Engineer: The target is an MmcQ/YjbR family DNA-binding protein from Actinomycetes: MATWDDVRRIALGLPDVAETRPGEWRAPRGLVVWERPLRKADLEFLGDDAPTGPILGARTPDVETQQALVTEEPEVFFVTPHFHGYPGVLVLLDAIDADRLEELVVEAWSTRVPAKVAGPVVAERARLARERADRGP

The starting nanobody is: QVQLQESGGGLVQAGGSLRLSCAASGSIDSSNFVGWYRQAPGKQREFVAISWVGYGRYAGSVKGRFTISRDNAKNTVYLQMNSLEPEDTAVYYCNVYEGDTPYWGQGTQVTVSA

Here is the predicted structure of the unmutated complex.
């Protein structure tokens, strides 16, 4: 279960990310992650299934990634018709753990900065993840 | 704009099966949400099933008994209804979303007798 403090910590820990207004975290090439409460049309679409907990919007590399996340992990990720054709996904913060959240936020950020900025960060985080896996919990 | 026409409703005994069809006049593809809703007399329209890409979501009351499918080449959405119960009696509507805008069919009556 992740919190808004986790979102803020992870996002602001990445190069060139700023909270440009409350609940919005941007990098030079655009929006990375944001608070996304359900809108009226979303509630009409979801009906009785509408989640009541905190919801994060997150940029994805493309629509195919959006579709894969929703298909493979529907208890964590969803979309509504508002997201048609937009490479982004909605995230149930109460359902995602902090490690998975970090992966998601880093991937979103990598789409919003030059590759020369993203590459070293992605490589270093992959190295650290392998070291943790080798040591165990 | 999409125009939708449901068919396949009728009278069926409890425990029986029906397959509803929904013909669309416009193109639909895997990126469109398509769905089925129902409305019993005196009740609000309620969600039954939705399909998007390979993703499907069902109301709890119909899980395991109903299956939504589509044939995009035929611009047709289906609802296979098995193990029907009298409580499934309703007018069934299909819909297709274009962005935030839902388009609805006129509905087909399903009546399940004891």
């Amino acid at each position: 279960m992740a919190t808004w403090d986790d979102v803020r910590r992870i996002a602001l820990g990445l190069p060139d990310v700023a909270e440009t207004r409350p609940g919005e975290w941007r990098a030079p090439r655009g929006l990375v992650v944001w608070e996304r409460p359900l809108r009226k049309a979303d509630l009409e679409f979801l009906g009785d299934d509408a989640p009541t907990g905190p919801i994060l919007g997150a940029r994805t590399p493309d629509v195919e990634t959006q579709q894969a996340l929703v298909t493979e992990e529907p208890e964590v990720f969803f979309v509504t018709p508002h997201f048609h054709g937009y490479p982004g996904v909605l995230v149930l913060l109460d359902a995602i753990d902090a490690d998975r959240l970090e992966e998601l936020v880093v991937e979103a950020w990598s789409t919003r900065v030059p590759a020369k900025v993203a590459g070293p960060v992605v490589a270093e985080r992959a190295r650290l993840a392998r070291e943790r896996a080798d040591r165990g919990p | 704009q999409v125009q939708l026409q449901e068919s396949g409703g009728g009278l069926v005994q409890a425990g029986g099966s029906l397959r509803l069809s929904c013909a669309a006049s416009g193109s639909i593809d895997s990126s469109n949400f398509v769905g089925w809703y129902r409305q019993a007399p005196g009740k609000q329209r309620e969600f039954v099933a939705i399909s998007w890409v390979g993703y499907g979501r069902y109301a709890g009351s119909v899980k395991g008994r109903f299956t939504i499918s589509r044939d995009n080449a035929k611009n047709t959405v289906y609802l296979q209804m098995n193990s029907l119960e009298p409580e499934d009696t309703a007018v069934y509507y299909c819909n297709v979303y274009e962005g935030d805008t839902p388009y609805w069919g006129q509905g087909t009556q399903v009546t399940v007798s004891a």

Where do they meet?

Analyst: At a target surface including helical Phe45, Gln67, Val70, Pro81 and His82, and loop residues Asp49, Val79 and His84. Numbering is sequential along each chain, without an antibody scheme. All structures and binding effects here are computed, not measured.

Engineer: The starting design is our template, and substitutions are always in the binder. In CDR2, Tyr55 rests on target Val70 and Pro74. Does Y55W strengthen or weaken the complex?

Analyst: Neither, by prediction, so the template stays. Trp55 lies against target Thr71 instead, perhaps trading one modest contact patch for another.

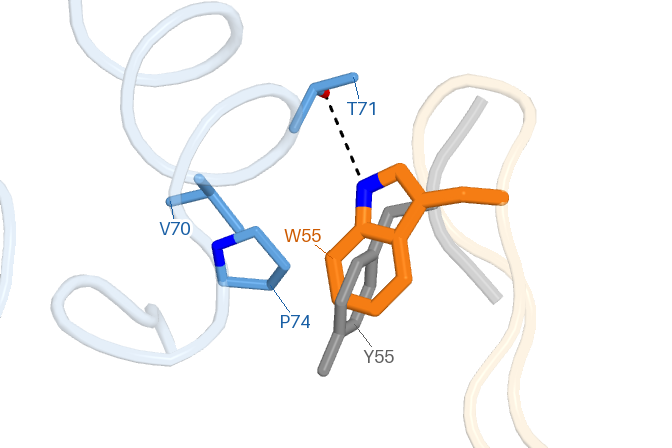
Y55W beside target Val70, Thr71 and Pro74, with the old side chain gray, the new one orange and target residues blue. Each close-up shows one of several predicted models, with close polar atoms joined by dashes; the text counts only contacts that most of the models share.

Engineer: Ile50, also in CDR2, contacts target Phe45. How does I50E stack up against the template?

Analyst: Behind it in predicted binding, with no reliable pose. A charged carboxylate is probably a poor partner for that nonpolar ring.

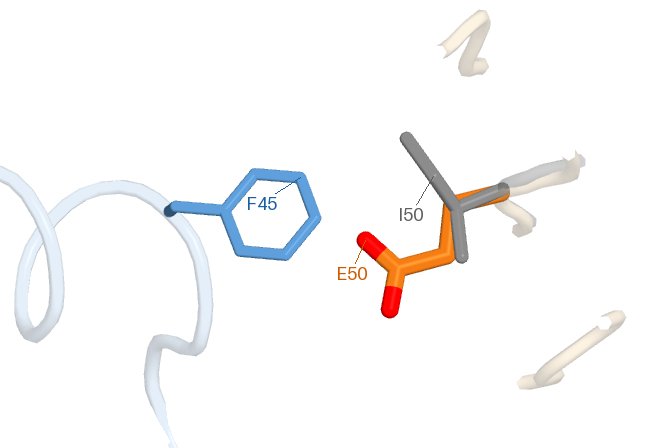
I50E overlaid on the template's pose, near target Phe45.

Engineer: Ser31 in CDR1 hydrogen-bonds to target His84. Should S31D go into affinity maturation?

Analyst: Not on its own; it is predicted to undermine binding. Its placement is uncertain, and since aspartate can also hydrogen-bond to histidine, the cause is unclear.

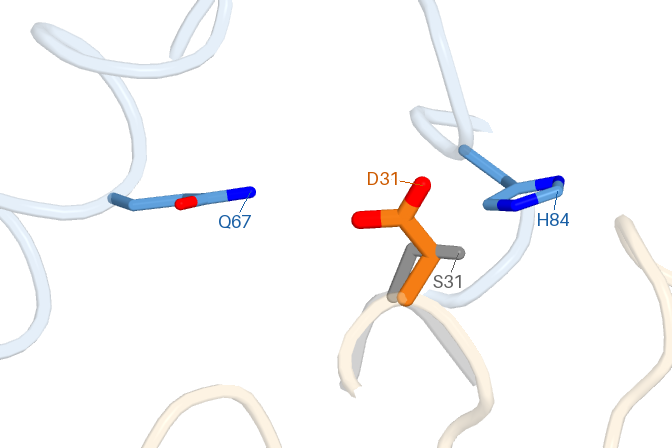
S31D overlaid on the template's pose, near target Gln67 and His84.

Engineer: Ala59 in CDR2 makes no consistent target contact. Would dropping A59H mean missing a better binder?

Analyst: No, it is expected to bind about the same, and the template stays. His59 finds no steady partner either, which probably explains the indifference.

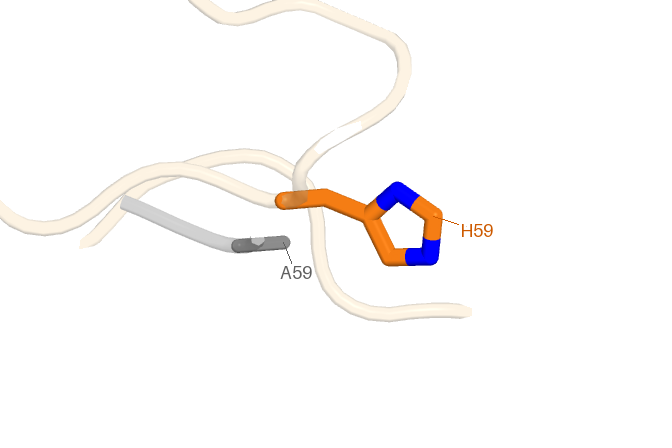
A59H, with no target residue close enough to draw.

Engineer: Back to Ser31 and its bond to target His84. What is the expected effect of S31R?

Analyst: It is expected to diminish binding, and no dependable pose emerges. Either charge fares worse than serine in this template, so the sign of the charge alone seems not to explain it.

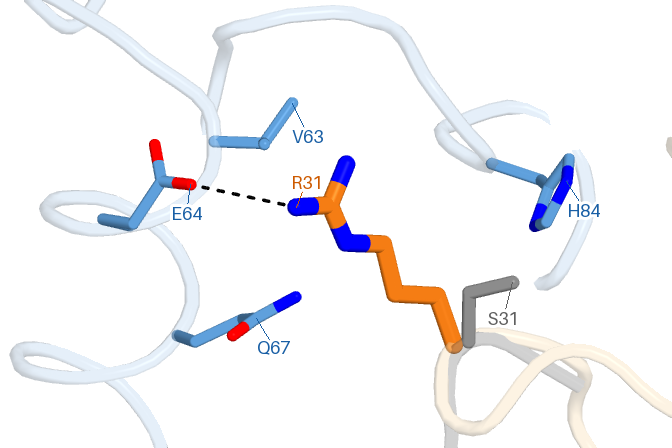
S31R near target Val63, Glu64, Gln67 and His84.

Engineer: Arg57 in CDR2 forms a salt bridge with target Asp49. Give a verdict on R57F: tighter, looser or the same?

Analyst: Looser, as modelled, with the docking left uncertain. Phenylalanine keeps the bulk but has neither charge nor side-chain hydrogen-bond donors, probably what this acidic loop favors.

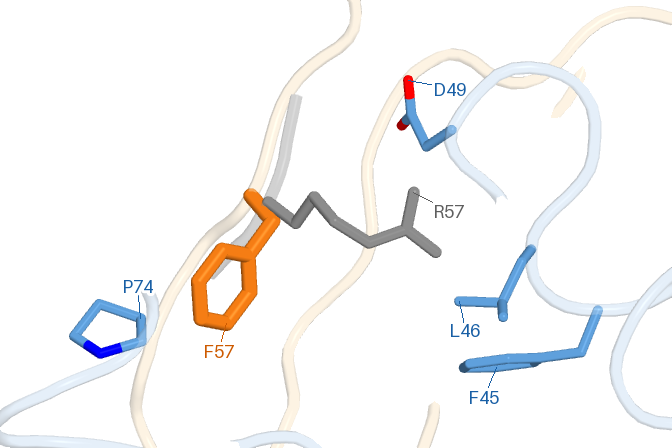
R57F overlaid on the template's pose, near target Phe45, Leu46, Asp49 and Pro74.

Engineer: Does R57P, replacing the same salt-bridging arginine, strengthen or weaken the complex?

Analyst: It weakens it in the prediction, and the pose is unresolved. Proline likewise cannot pair with target Asp49, and it may also strain the binder's backbone.

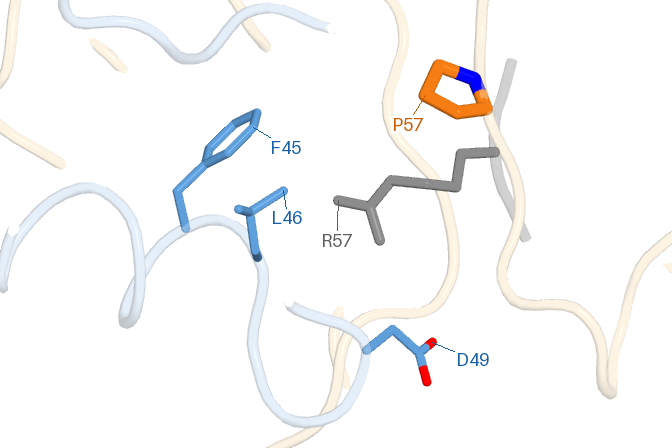
R57P near target Phe45, Leu46 and Asp49.

Engineer: The next trial combines F33Y, R57Y and Y97L. Phe33 in CDR1 touches target Phe45, Val79, Thr80 and Pro81; Arg57 pairs with target Asp49; Tyr97 in CDR3 meets target Phe45 and Pro81. How does it stack up?

Analyst: Behind the template in computed binding, without a trustworthy pose. Losing arginine might suffice, but the added hydroxyl at 33 and the missing ring at 97 could also disturb packing. Their effects cannot be separated.

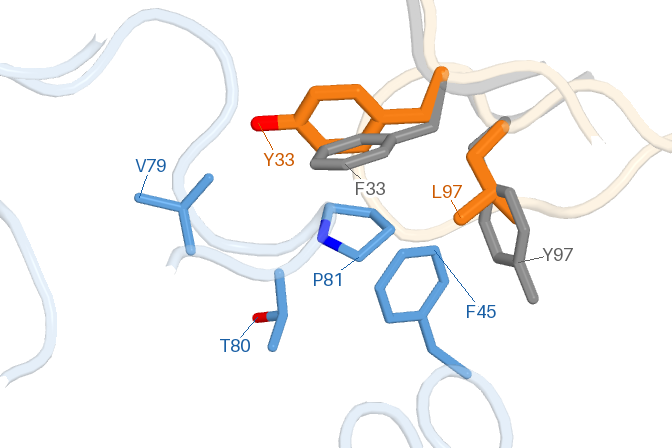
F33Y and Y97L overlaid on the template's pose, near target Phe45, Val79, Thr80 and Pro81.

Engineer: Now S31D, Y55W and D100K together. Ser31 bonds to target His84, and Tyr55 touches target Val70 and Pro74. Asp100 in CDR3 rests on target His82, hydrogen-bonding to its side chain and backbone. Should these go into maturation?

Analyst: Yes; together they are predicted to boost binding, and this becomes the template. Asp31 bonds to target His84 through backbone, Trp55 touches target Val70, and Lys100 lies against target His82 without the old hydrogen bonds. Arg57 gains a bond to the target's Asp49 backbone.

Lysine might suit this acidic target, but D100K is never tested alone. Since S31D by itself looks harmful and Y55W neutral, the credit belongs to the combination.

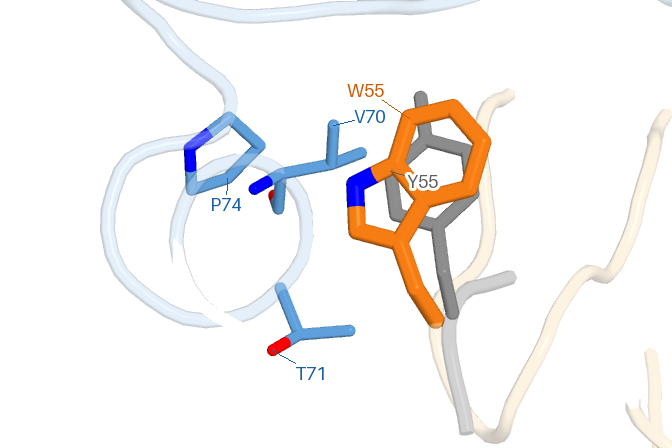
Y55W within the combined variant, near target Val70, Thr71 and Pro74.

Engineer: In this template, Phe33 still contacts target Phe45, Val79, Thr80 and Pro81. Would dropping F33D mean missing a better binder?

Analyst: No, drop it; predicted binding declines sharply, and the pose becomes unreliable. Aspartate probably leaves a gap and puts charge against a largely nonpolar patch.

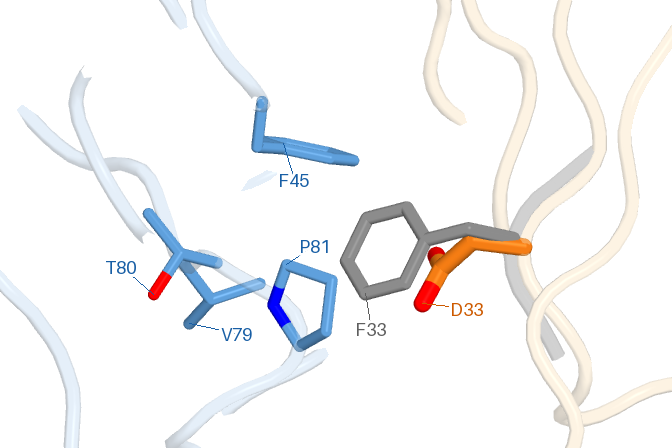
F33D overlaid on the template's pose, near target Phe45, Val79, Thr80 and Pro81.

Engineer: What is the expected effect of F33Q, replacing that same ring?

Analyst: It is expected to diminish binding greatly, with no convincing placement. Glutamine is uncharged, so the shared problem is probably the loss of a broad hydrophobic face.

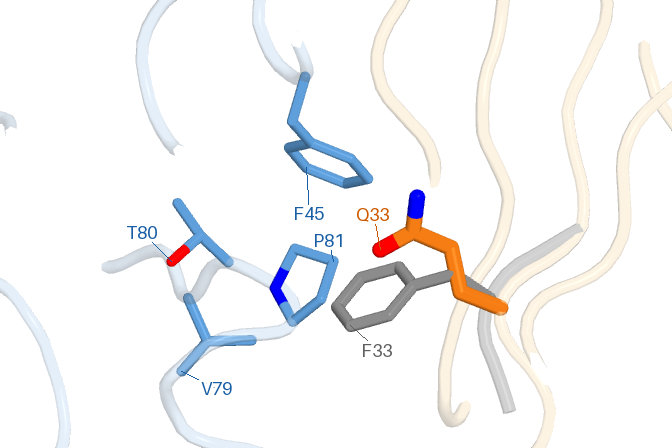
F33Q overlaid on the template's pose, near target Phe45, Val79, Thr80 and Pro81.

Engineer: Take R57Y, A59D and G99N. Arg57 now touches target Leu46 and Asp49 and bonds to their backbones. Ala59 grazes target Asp49, and Gly99 in CDR3 brushes target Pro81 and His84. Tighter, looser or the same?

Analyst: Much looser, by prediction, with no settled pose. Arginine's bonds are presumably lost, Asp59 may repel target Asp49, and Asn99 may crowd its neighbors. No single substitution can be blamed.

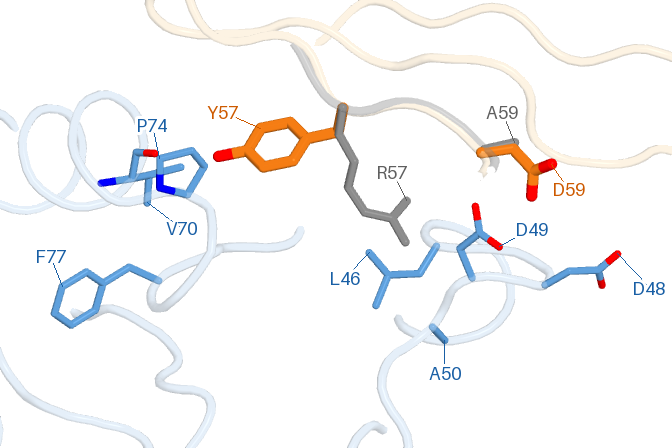
R57Y and A59D overlaid on the template's pose, near target residues including Leu46, Asp48 and Asp49.

Engineer: Ile50 still sits against target Phe45. Does I50L strengthen or weaken the complex?

Analyst: It strengthens it greatly in the prediction and becomes the template. Leu50 touches the same target ring, while Arg57 loses its bond to the target's Asp49 backbone. Those contacts don't explain so large a gain. Leucine stays hydrophobic, unlike glutamate, and branches farther from the backbone than isoleucine, which may fit better.

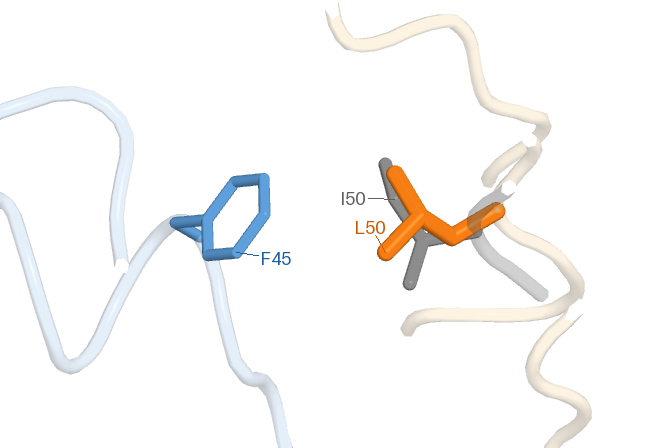
I50L beside target Phe45.

Engineer: Next are Y97N, G99Q and K100N, all in CDR3. Tyr97 contacts target Phe45 and Pro81, Gly99 skims target Pro81 and His84, and Lys100 leans on target His82. How does this variant compare?

Analyst: Far behind in predicted binding, and its position is doubtful. The amides may replace the ring and lysine's long chain poorly, though this trial cannot apportion the loss.

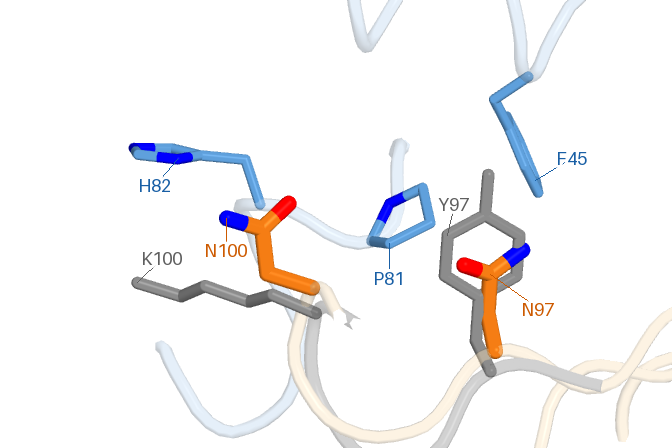
Y97N and K100N overlaid on the template's pose, near target Phe45, Pro81 and His82.

Engineer: Should Y97E alone, replacing the ring against target Phe45 and Pro81, go into maturation?

Analyst: No; it is predicted to undermine binding severely, leaving no credible pose. Glutamate probably sacrifices ring packing while bringing charge to a nonpolar surface.

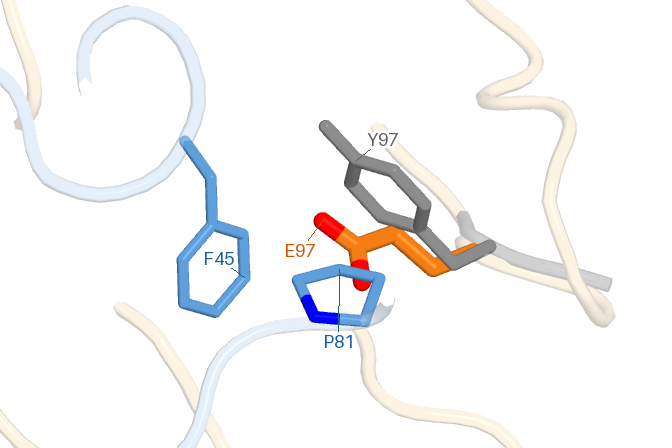
Y97E overlaid on the template's pose, near target Phe45 and Pro81.

Engineer: Y97S replaces the same tyrosine. Would dropping it mean missing a better binder?

Analyst: No; computed binding falls steeply, and the arrangement is again uncertain. Serine keeps a hydroxyl and adds no charge, which suggests that tyrosine's large ring is what matters.

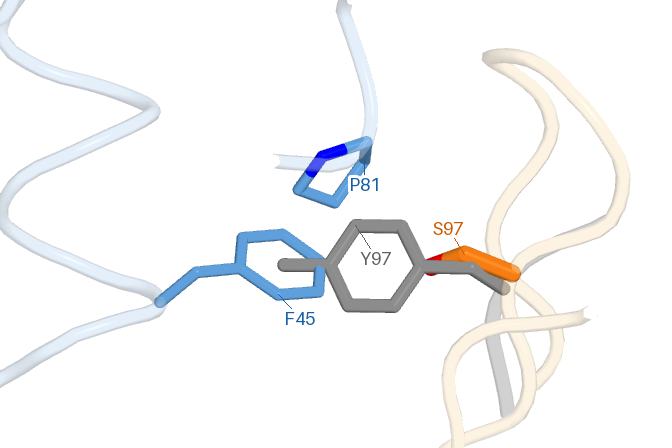
Y97S near target Phe45 and Pro81.

Engineer: Val53 in CDR2 touches target Gln67. What is the expected effect of V53Y?

Analyst: It is expected to have little effect, so valine stays. Tyr53 keeps that contact and adds a hydrogen bond to it. Binder Asp31 gains a bond to target His84, binder Phe33 reaches that histidine too, and binder Phe47 meets target Gly47, but Trp55 loses a contact with target Pro74. The changes may offset one another; extra contacts need not improve predicted binding.

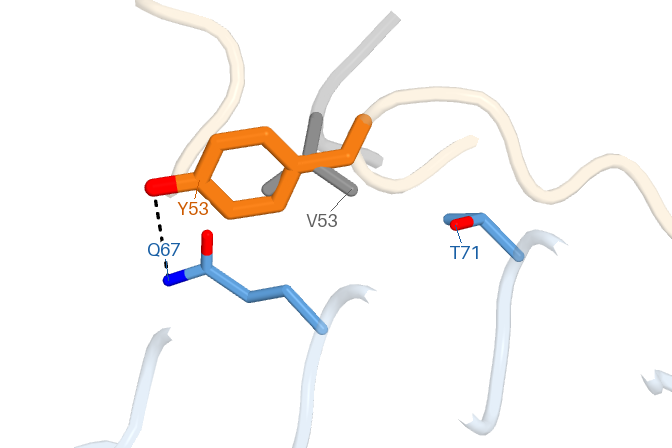
V53Y near target Gln67 and Thr71.

Engineer: Asn32 in CDR1 only grazes target His84. Your verdict on N32L?

Analyst: Tighter, as modelled, and it becomes the template. Leu32 also makes only glancing contact, but Asp31 gains a hydrogen bond to target His84, and Arg57 gains one to the target's Phe45 backbone. The benefit may be indirect, through the shape of CDR1.

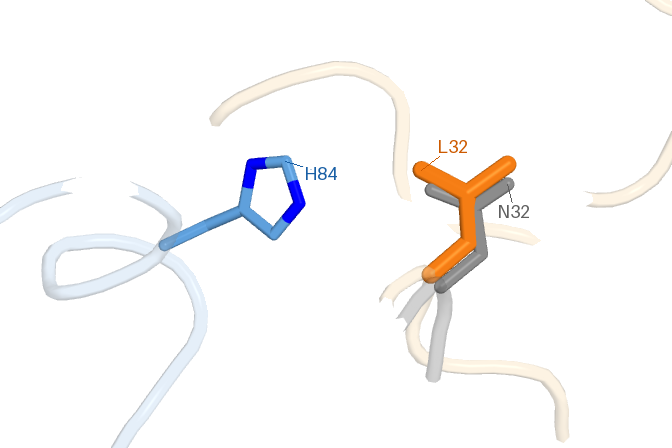
N32L near target His84.

Engineer: Which design is best overall?

Analyst: The one carrying S31D, N32L, I50L, Y55W and D100K, with a confidently modelled interface and far better predicted binding than the start: QVQLQESGGGLVQAGGSLRLSCAASGSIDSDLFVGWYRQAPGKQREFVALSWVGWGRYAGSVKGRFTISRDNAKNTVYLQMNSLEPEDTAVYYCNVYEGKTPYWGQGTQVTVSA

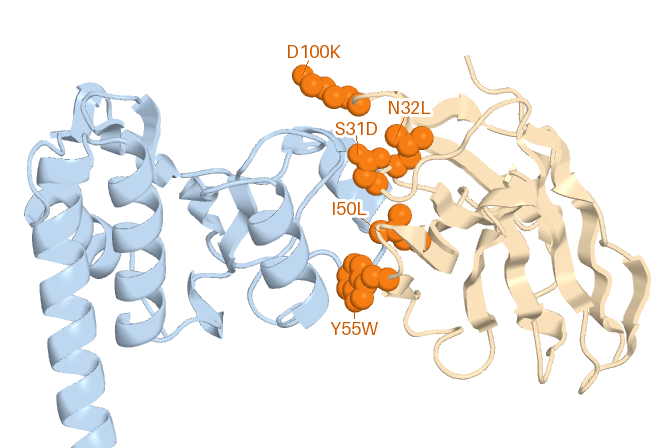
The final complex, with the target pale blue, the binder pale orange and side chains differing from the start as orange spheres.

Engineer: What does this target want from a binder?

Analyst: The predictions favor a hydrophobic cluster around target Phe45 and Pro81: aromatic rings at binder positions 33 and 97, and leucine at 50. Binder Trp52, Val53 and Trp55 cover the neighboring surface around target Gln67 and Val70, with some latitude at 53 and 55. Binder Tyr37 bonds to the target's Phe45 backbone, though neither it nor Trp52 is varied.

They also favor arginine at binder position 57, which ends up bonding to the backbones of target Phe45 and Leu46, so its value probably goes beyond the original salt bridge. Binder Asp31 and Lys100 engage target His84 and His82 respectively, but are supported only in combination with Trp55. Leucine is preferred to asparagine at binder position 32. Binder Glu46 remains near the like-charged target Asp48, an untested liability.

The predictions argue against small polar or acidic replacements in the hydrophobic cluster, against removing Arg57, and against adding charge at binder position 31 on its own.